Reshaping a nanobody against a bacterial macro domain

The binder, a nanobody, covers the C-terminal helix of a bacterial macro domain-containing protein and the loop leading into it. This surface mixes acidic, basic and hydrophobic side chains.

Target: MERHTKIFVFGSNLAGRHGKGAALFARQYHGAINGKGEGFQGASYAIPTKNQKLESLPLEQIKEAANRFKAFAATHPEMLFQVTPIGCGLAGYVPVEIAPMFEGCPDNCELPDEFRKVLERQAFF

Starting binder: EVQLVESGGGLVQPGGSLRLSCAASDYTFSIPGMGWYRQAPGKGREFVAAILSGGSTKYADSVKGRFTISRDNSKNTVYLQMNSLRAEDTAVYYCAATTRRNRRKLYWGQGTQVTVSS

Predicted complex (target, then binder):
Amino acid sequence: MERHTKIFVFGSNLAGRHGKGAALFARQYHGAINGKGEGFQGASYAIPTKNQKLESLPLEQIKEAANRFKAFAATHPEMLFQVTPIGCGLAGYVPVEIAPMFEGCPDNCELPDEFRKVLERQAFF
Amino acid sequence: EVQLVESGGGLVQPGGSLRLSCAASDYTFSIPGMGWYRQAPGKGREFVAAILSGGSTKYADSVKGRFTISRDNSKNTVYLQMNSLRAEDTAVYYCAATTRRNRRKLYWGQGTQVTVSS
Repeated sequence: MERHTKIFVFGSNLAGRHGKGAALFARQYHGAINGKGEGFQGASYAIPTKNQKLESLPLEQIKEAANRFKAFAATHPEMLFQVTPIGCGLAGYVPVEIAPMFEGCPDNCELPDEFRKVLERQAFF
Repeated sequence: EVQLVESGGGLVQPGGSLRLSCAASDYTFSIPGMGWYRQAPGKGREFVAAILSGGSTKYADSVKGRFTISRDNSKNTVYLQMNSLRAEDTAVYYCAATTRRNRRKLYWGQGTQVTVSS
């Protein structure tokens, strides 16, 4: 039996208002903390995709947040990160724009099917 | 680093069948994408079939309806069932796979020879 702590990775806003979608689910079931817009919280990890006004962040800012997530995951091999399709709901991006940010994720990261399809199709096709 | 070992190649008559297998080792997680390429003498390596981590498949037009790709995730093994073989299917068949860390990079096996001849 693996001894990994499972961490729910979700898209957030910078104000940490976890009021809808994956962020609400994270607050309800995975210990996400209202007011904390980025990083490890409870049994979850927030990657900001929207600002405090709930407007979509530029892709460059999302990429930098994704890079911080990957660095965190690399130093926590005892955790298993379950990544959701961040940025592809209310933030309005599509998987082909976001999924490349997750190339190079440590092996303890499980990517969502939407991202896996994009990356694997790019390998074979 | 992941290691891929192909098996099941050989000599077969036109219209015959072969089943190729490729087992991945030195990798503790499920292999995300797996597939097959082939290279005939004097030609470039060409795509044959792939099966992605979610189970979706794609085939080269030249093999559709004759070849079936499948996988056994508990064994990190991909299979290629080749039916109705033709002389133009003669090639070295290479297993290809991605890893969780490098989903956009293909790792290659050493290949297995398939020869279709009367």

All structures and outcomes here are computed, and none comes from an experiment. Residues are numbered sequentially along each chain, not by an antibody scheme. Each candidate makes swaps in the binder and is compared with the parent, the best design so far.

1. Do F29->Y and N102->Q make this a weaker binder? Result: Yes, predicted to be far weaker. In the parent, CDR1's F29 rests on target D107, and CDR3's N102 grazes target E103. The candidate has no reliable pose, and the old contacts do not explain why such mild swaps cost so much.

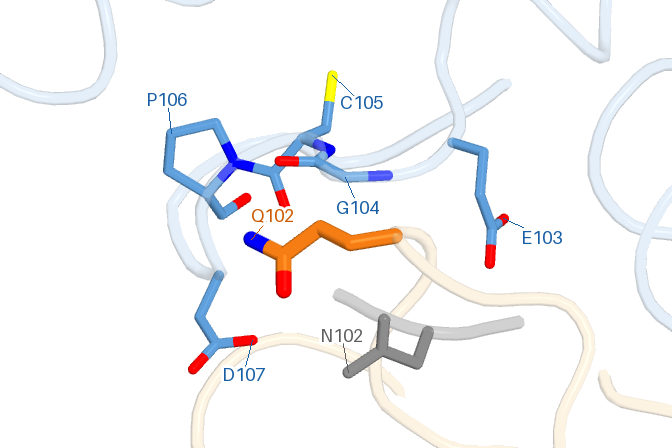
N102->Q laid onto the parent's pose near target E103 to D107, with the old side chain gray, the new one orange and target residues blue. Dashes in these pictures mark polar contacts in a single prediction; a bond that most other predictions lack is treated as absent in the text.

2. Is a candidate with G54->L and L106->M expected to bind better or worse? Result: Far worse; predicted binding drops, and no dependable pose emerges. CDR2's G54 lies just within reach of target D113, while CDR3's L106 packs against target A123 and F124. Leucine may restrict the CDR2 turn, or flexible methionine may fit that hydrophobic patch poorly.

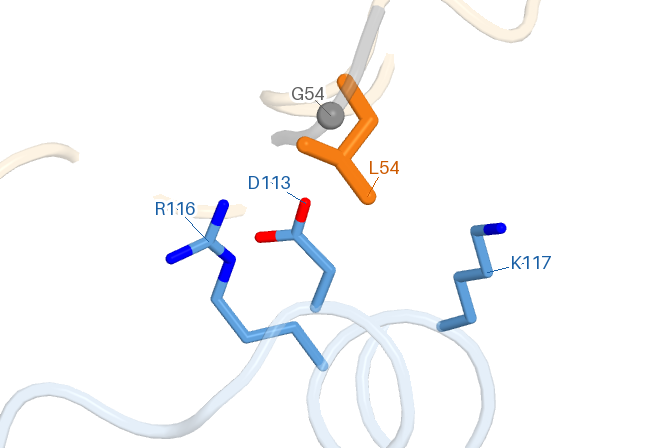
G54->L beside target D113, R116 and K117.

3. Would G33->Y and L106->A compromise the binder's hold? Result: Yes, the predicted hold is far weaker. Binder G33 sits close to target E120 and F124, where a tyrosine may not fit. Alanine at 106 also removes most of the side chain covering target A123 and F124. The model cannot place this candidate with confidence.

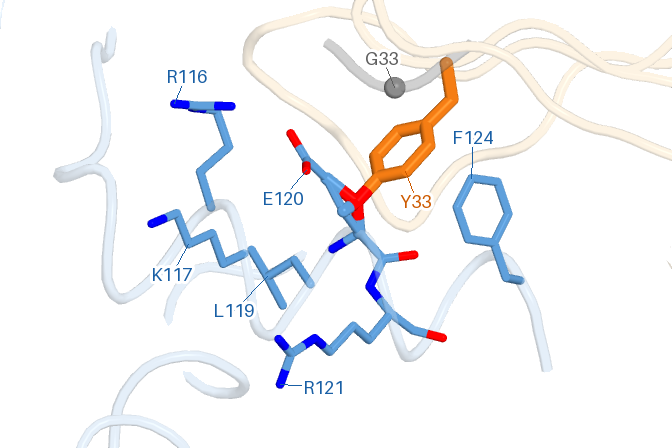
G33->Y near target E120 and F124.

4. If M34->E, L52->Y and S53->T were made, would binding suffer? Result: Yes, predicted binding suffers badly, with no trustworthy pose. In CDR2, L52 lies against target E120 and F124, and S53 hydrogen-bonds to target R116 and E120. Binder M34 only brushes F124 and usually points into a nanobody's core, so burying a charge there is one possible cause.

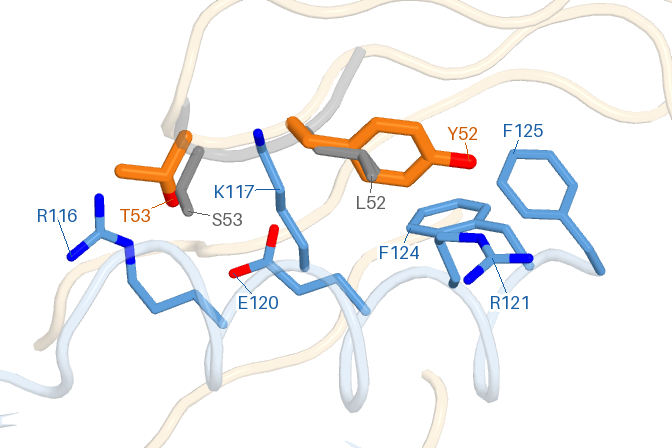
L52->Y and S53->T laid onto the parent's pose near target R116, E120 and F124.

5. Do R103->W and R104->N weaken the binder? Result: Yes, greatly, by prediction. Both CDR3 arginines pack on target L119 and hydrogen-bond through their backbones to target E103. R103 also forms a salt bridge with target E120, which tryptophan cannot make. That loss may matter, though the candidate yields no reliable pose to inspect.

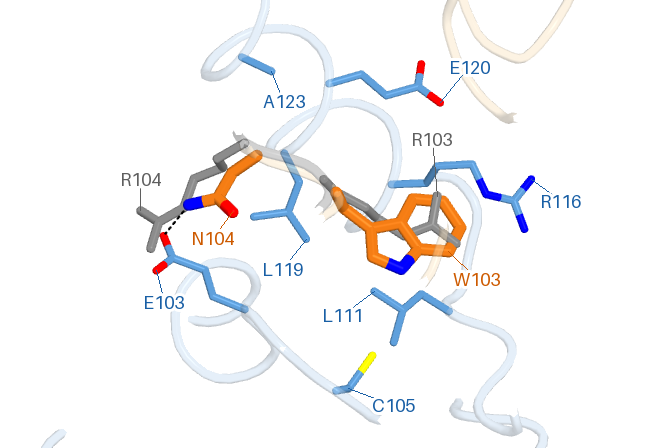
R103->W and R104->N near target E103, L119 and E120.

6. Before ordering T98->R with R104->K, should we expect better or worse binding? Result: Far worse in the model, which finds no convincing pose. Binder T98 sits at the edge of target E120, A123 and F124, where a long arginine may be crowded. Lysine keeps the charge at 104 but may not reproduce arginine's packing on target E103, L119 and Q122.

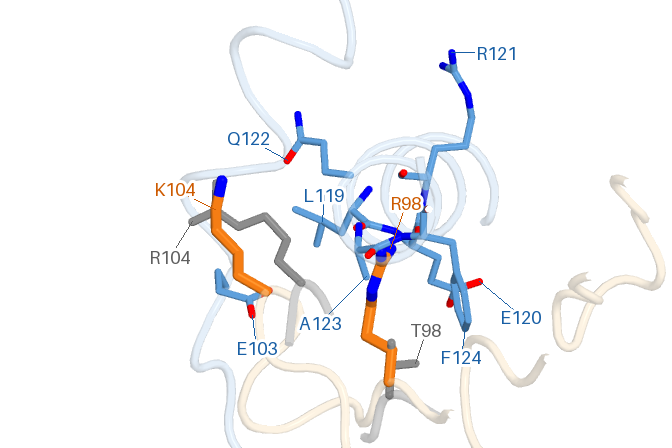
T98->R and R104->K laid onto the parent's pose near target E103, A123 and F124.

7. Would F29->R and L52->R loosen the binder's hold? Result: Yes, the computed hold weakens sharply, and placement becomes uncertain. The swaps replace hydrophobic groups resting on target D107 and on target E120 and F124. Although the acids could welcome arginine, position 52 also neighbors target K117 and R121, which may repel it.

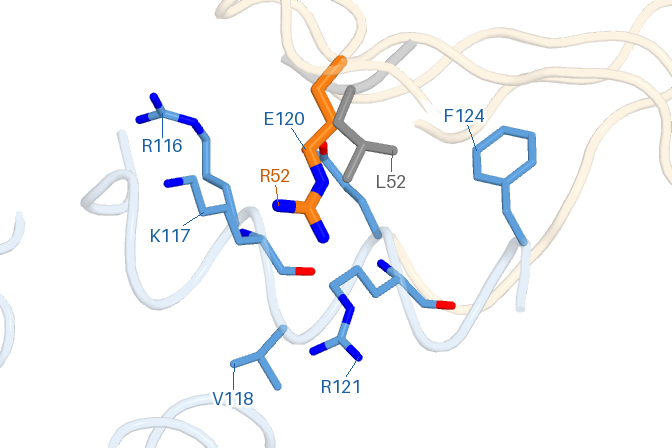
L52->R laid onto the parent's pose near target K117, E120, R121 and F124.

8. With M34->D and A50->W, would binding suffer? Result: Yes, predicted binding falls steeply, without a dependable pose. Binder A50 fits against target F124 and F125, probably leaving little room for tryptophan. Aspartate at 34, on the fringe of F124, again risks burying a charge.

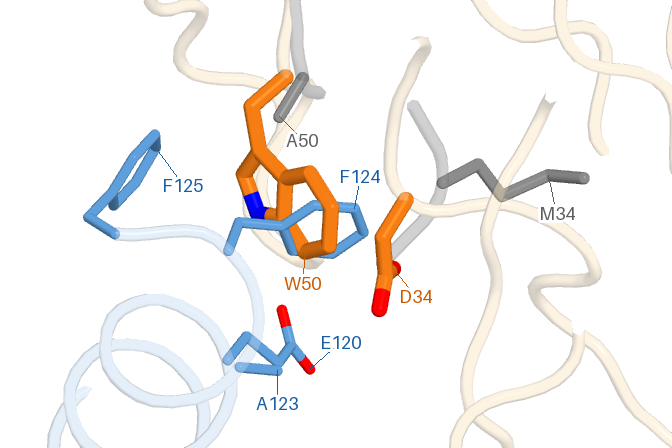
A50->W and M34->D laid onto the parent's pose near target F124 and F125.

9. Do P32->S and K58->Y make this a weaker binder? Result: No, it is predicted to be stronger. Y58 keeps the lysine's contact with target F125 and adds packing and a hydrogen bond with target R121. A neutral ring plausibly suits this aromatic and basic pair better than a positive charge. S32 only grazes target E120, where proline packed. Elsewhere, binder R104 gains a salt bridge to target E103, while F29 leaves target D107. Both swaps carry forward.

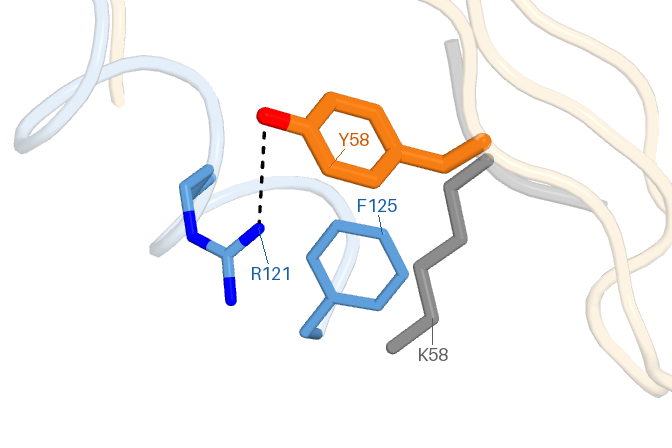
K58->Y beside target R121 and F125.

10. Is a candidate with F29->S and N102->F expected to bind better or worse? Result: Far worse; predicted binding drops. Neither residue at 29 holds a steady contact. Whereas N102 skims target E103, F102 packs on target R116, L119 and E120 and makes a backbone hydrogen bond with target G104. The pose shifts, however, and binder R100 loses its bond to target D107 and approaches the like-charged target R116. New contacts may not repay a disturbed fit.

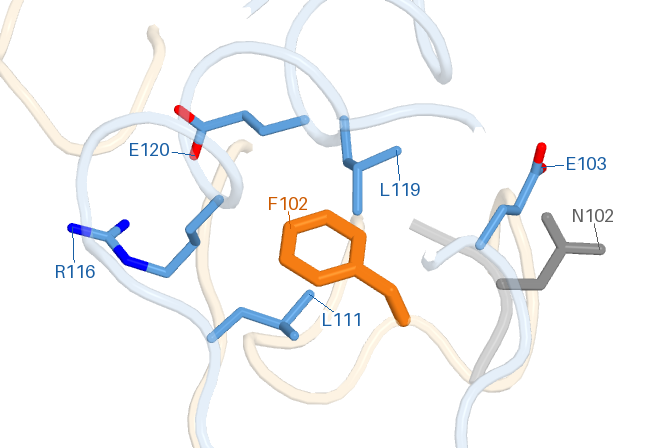
N102->F near target R116, L119 and E120.

11. Would L52->F and G54->D compromise the binder's hold? Result: Unlikely; the predicted hold stays about the same. F52 keeps target E120 and F124 and trades K117 for R121 and F125, while D54 forms a salt bridge with K117. Binder Y58 loses its contacts with R121, so gains and losses may cancel. Neither swap is kept.

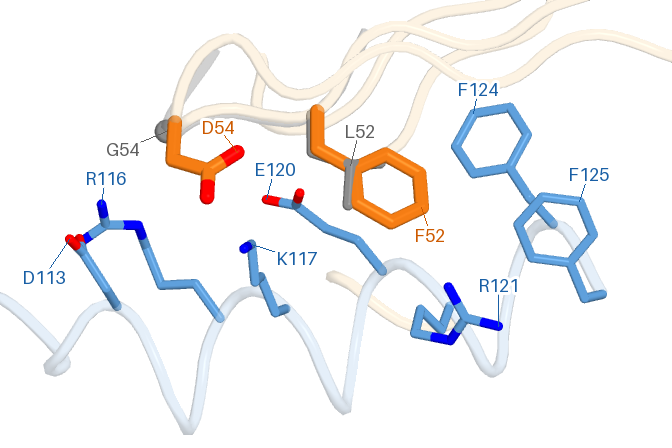
L52->F and G54->D near target K117, R121, F124 and F125.

12. If S56->V, R101->P and R104->T were made, would binding suffer? Result: Yes, predicted binding suffers heavily, and no reliable pose remains. Binder S56 is only loosely near target K117, but in this parent R101 and R104 form salt bridges with target D107 and E103, respectively. The swaps remove both charges, and proline may also distort CDR3.

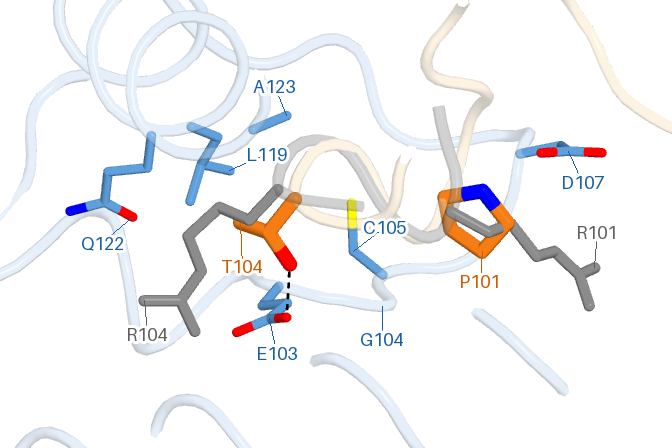
R104->T and R101->P near target E103, G104 and D107.

13. Do F29->S, G33->A and L52->F weaken the binder? Result: No, the prediction is for stronger binding. S29 hydrogen-bonds to target D107, which F29 had left. A33 packs on target E120 and F124, where glycine hardly reached, suggesting room for a methyl group. F52 keeps leucine's contacts and adds target R121, as Y58 lets go of it. Binder S30 and S32 gain hydrogen bonds to D107 and E120, respectively. All three swaps carry forward, though none can be credited alone.

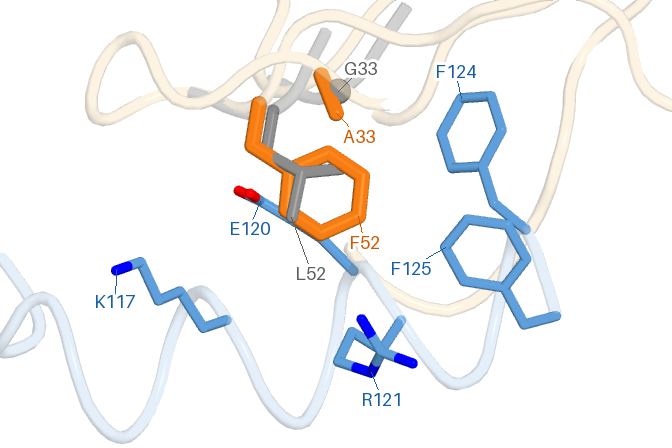
L52->F and G33->A near target E120, R121 and F124.

14. Before ordering G35->L, A50->Y and R100->Y, should we expect better or worse binding? Result: Far worse, as modelled, with no settled pose. Binder G35 borders target F124 and A50 packs against it, so larger side chains may crowd that ring. Tyrosine at 100 also gives up arginine's salt bridge with target E110 and probably its hydrogen bonds to the backbone of target D107 and C109.

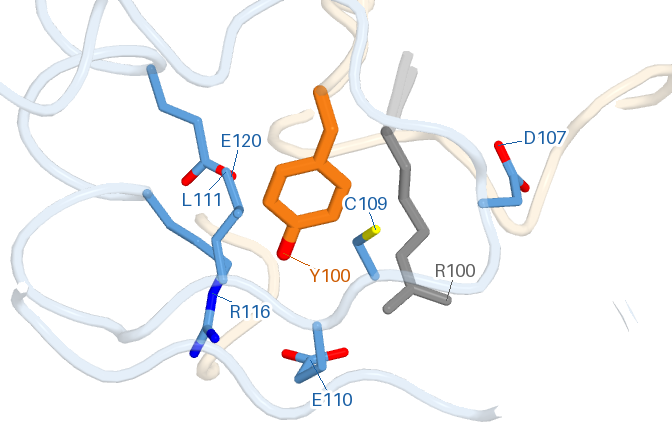
R100->Y laid onto the parent's pose near target D107, C109 and E110.

15. Would N102->Y and R104->S loosen the binder's hold? Result: Unlikely; the hold is predicted to tighten. Y102 packs on target G104, whereas asparagine only skimmed target E103. S104 gives up target Q122 but keeps the backbone bond to E103 and the packing on target L119, and adds a side-chain hydrogen bond to E103. Position 104 apparently needs no positive charge in this setting. Both swaps carry forward.

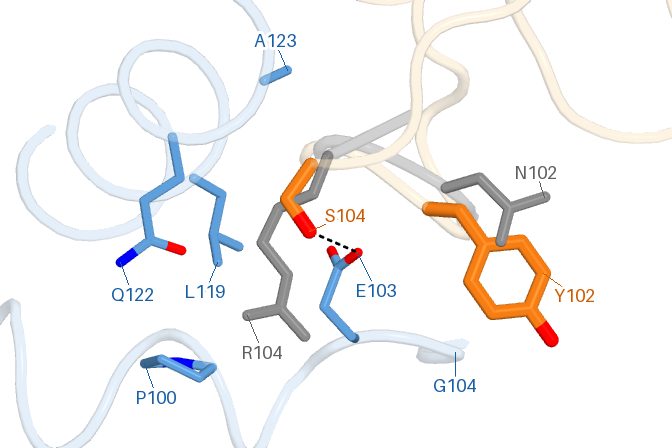
R104->S and N102->Y near target E103, G104 and L119.

16. With S32->A and R101->Q, would binding suffer? Result: No, predicted binding holds about steady. A32 loses serine's hydrogen bond to target E120. Q101 stops packing on target G104 but retains the backbone bond to it, which may matter more than the side chain. The parent stays.

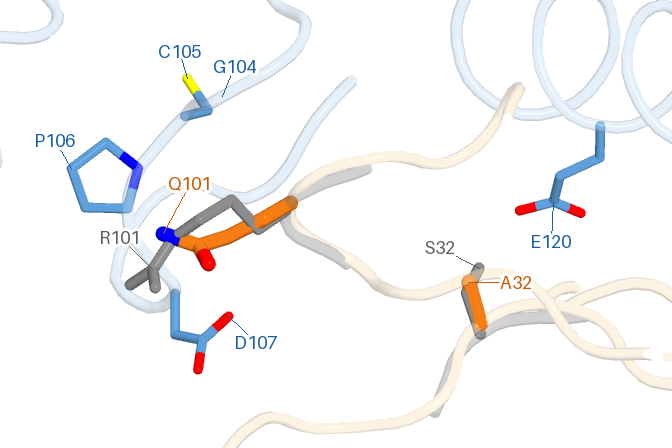
R101->Q and S32->A near target G104, D107 and E120.

The best design is candidate 15, carrying F29->S, P32->S, G33->A, L52->F, K58->Y, N102->Y and R104->S. It has a confidently modelled interface and is predicted to bind far better than the starting binder.

Final binder: EVQLVESGGGLVQPGGSLRLSCAASDYTSSISAMGWYRQAPGKGREFVAAIFSGGSTYYADSVKGRFTISRDNSKNTVYLQMNSLRAEDTAVYYCAATTRRYRSKLYWGQGTQVTVSS

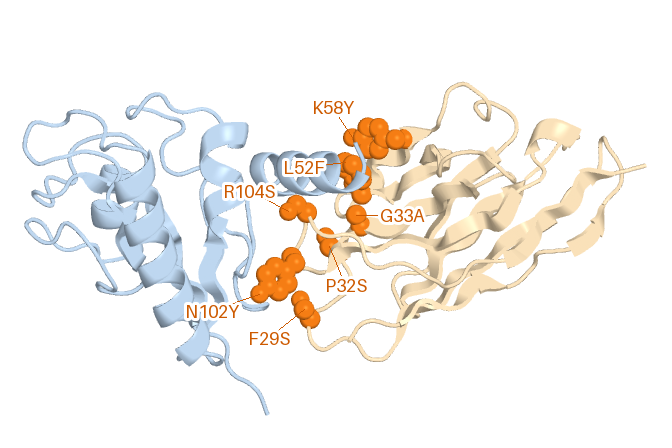
The final complex, with the target pale blue, the binder pale orange and side chains that differ from the start as orange spheres.

What does this target want? The predictions favor a hydrophobic pocket around target F124 and F125, lined by binder Y37, F47, F52, Y58 and L106, with small residues at 33, 35 and 50 leaving room for the rings. On the target's helix, they favor a serine at binder 53 bonding to R116 and E120, and an arginine at 103 pairing with E120. Along the target's loop, they favor serines at binder 29 and 30 for D107, arginine at 100 for E110, tyrosine at 102 against G104 and serine at 104 for E103. Backbone bonds from binder 101, 103 and 104 tie CDR3 to that loop, while the side chains at 32 and 101 appear more forgiving.

The predictions argue against bulk at binder 33, 35 or 50, acids at 34, arginine at 52 or 98, proline at 101, and replacing R100, R103 or L106. Every candidate combines swaps, so these cautions are inferences from groups of changes.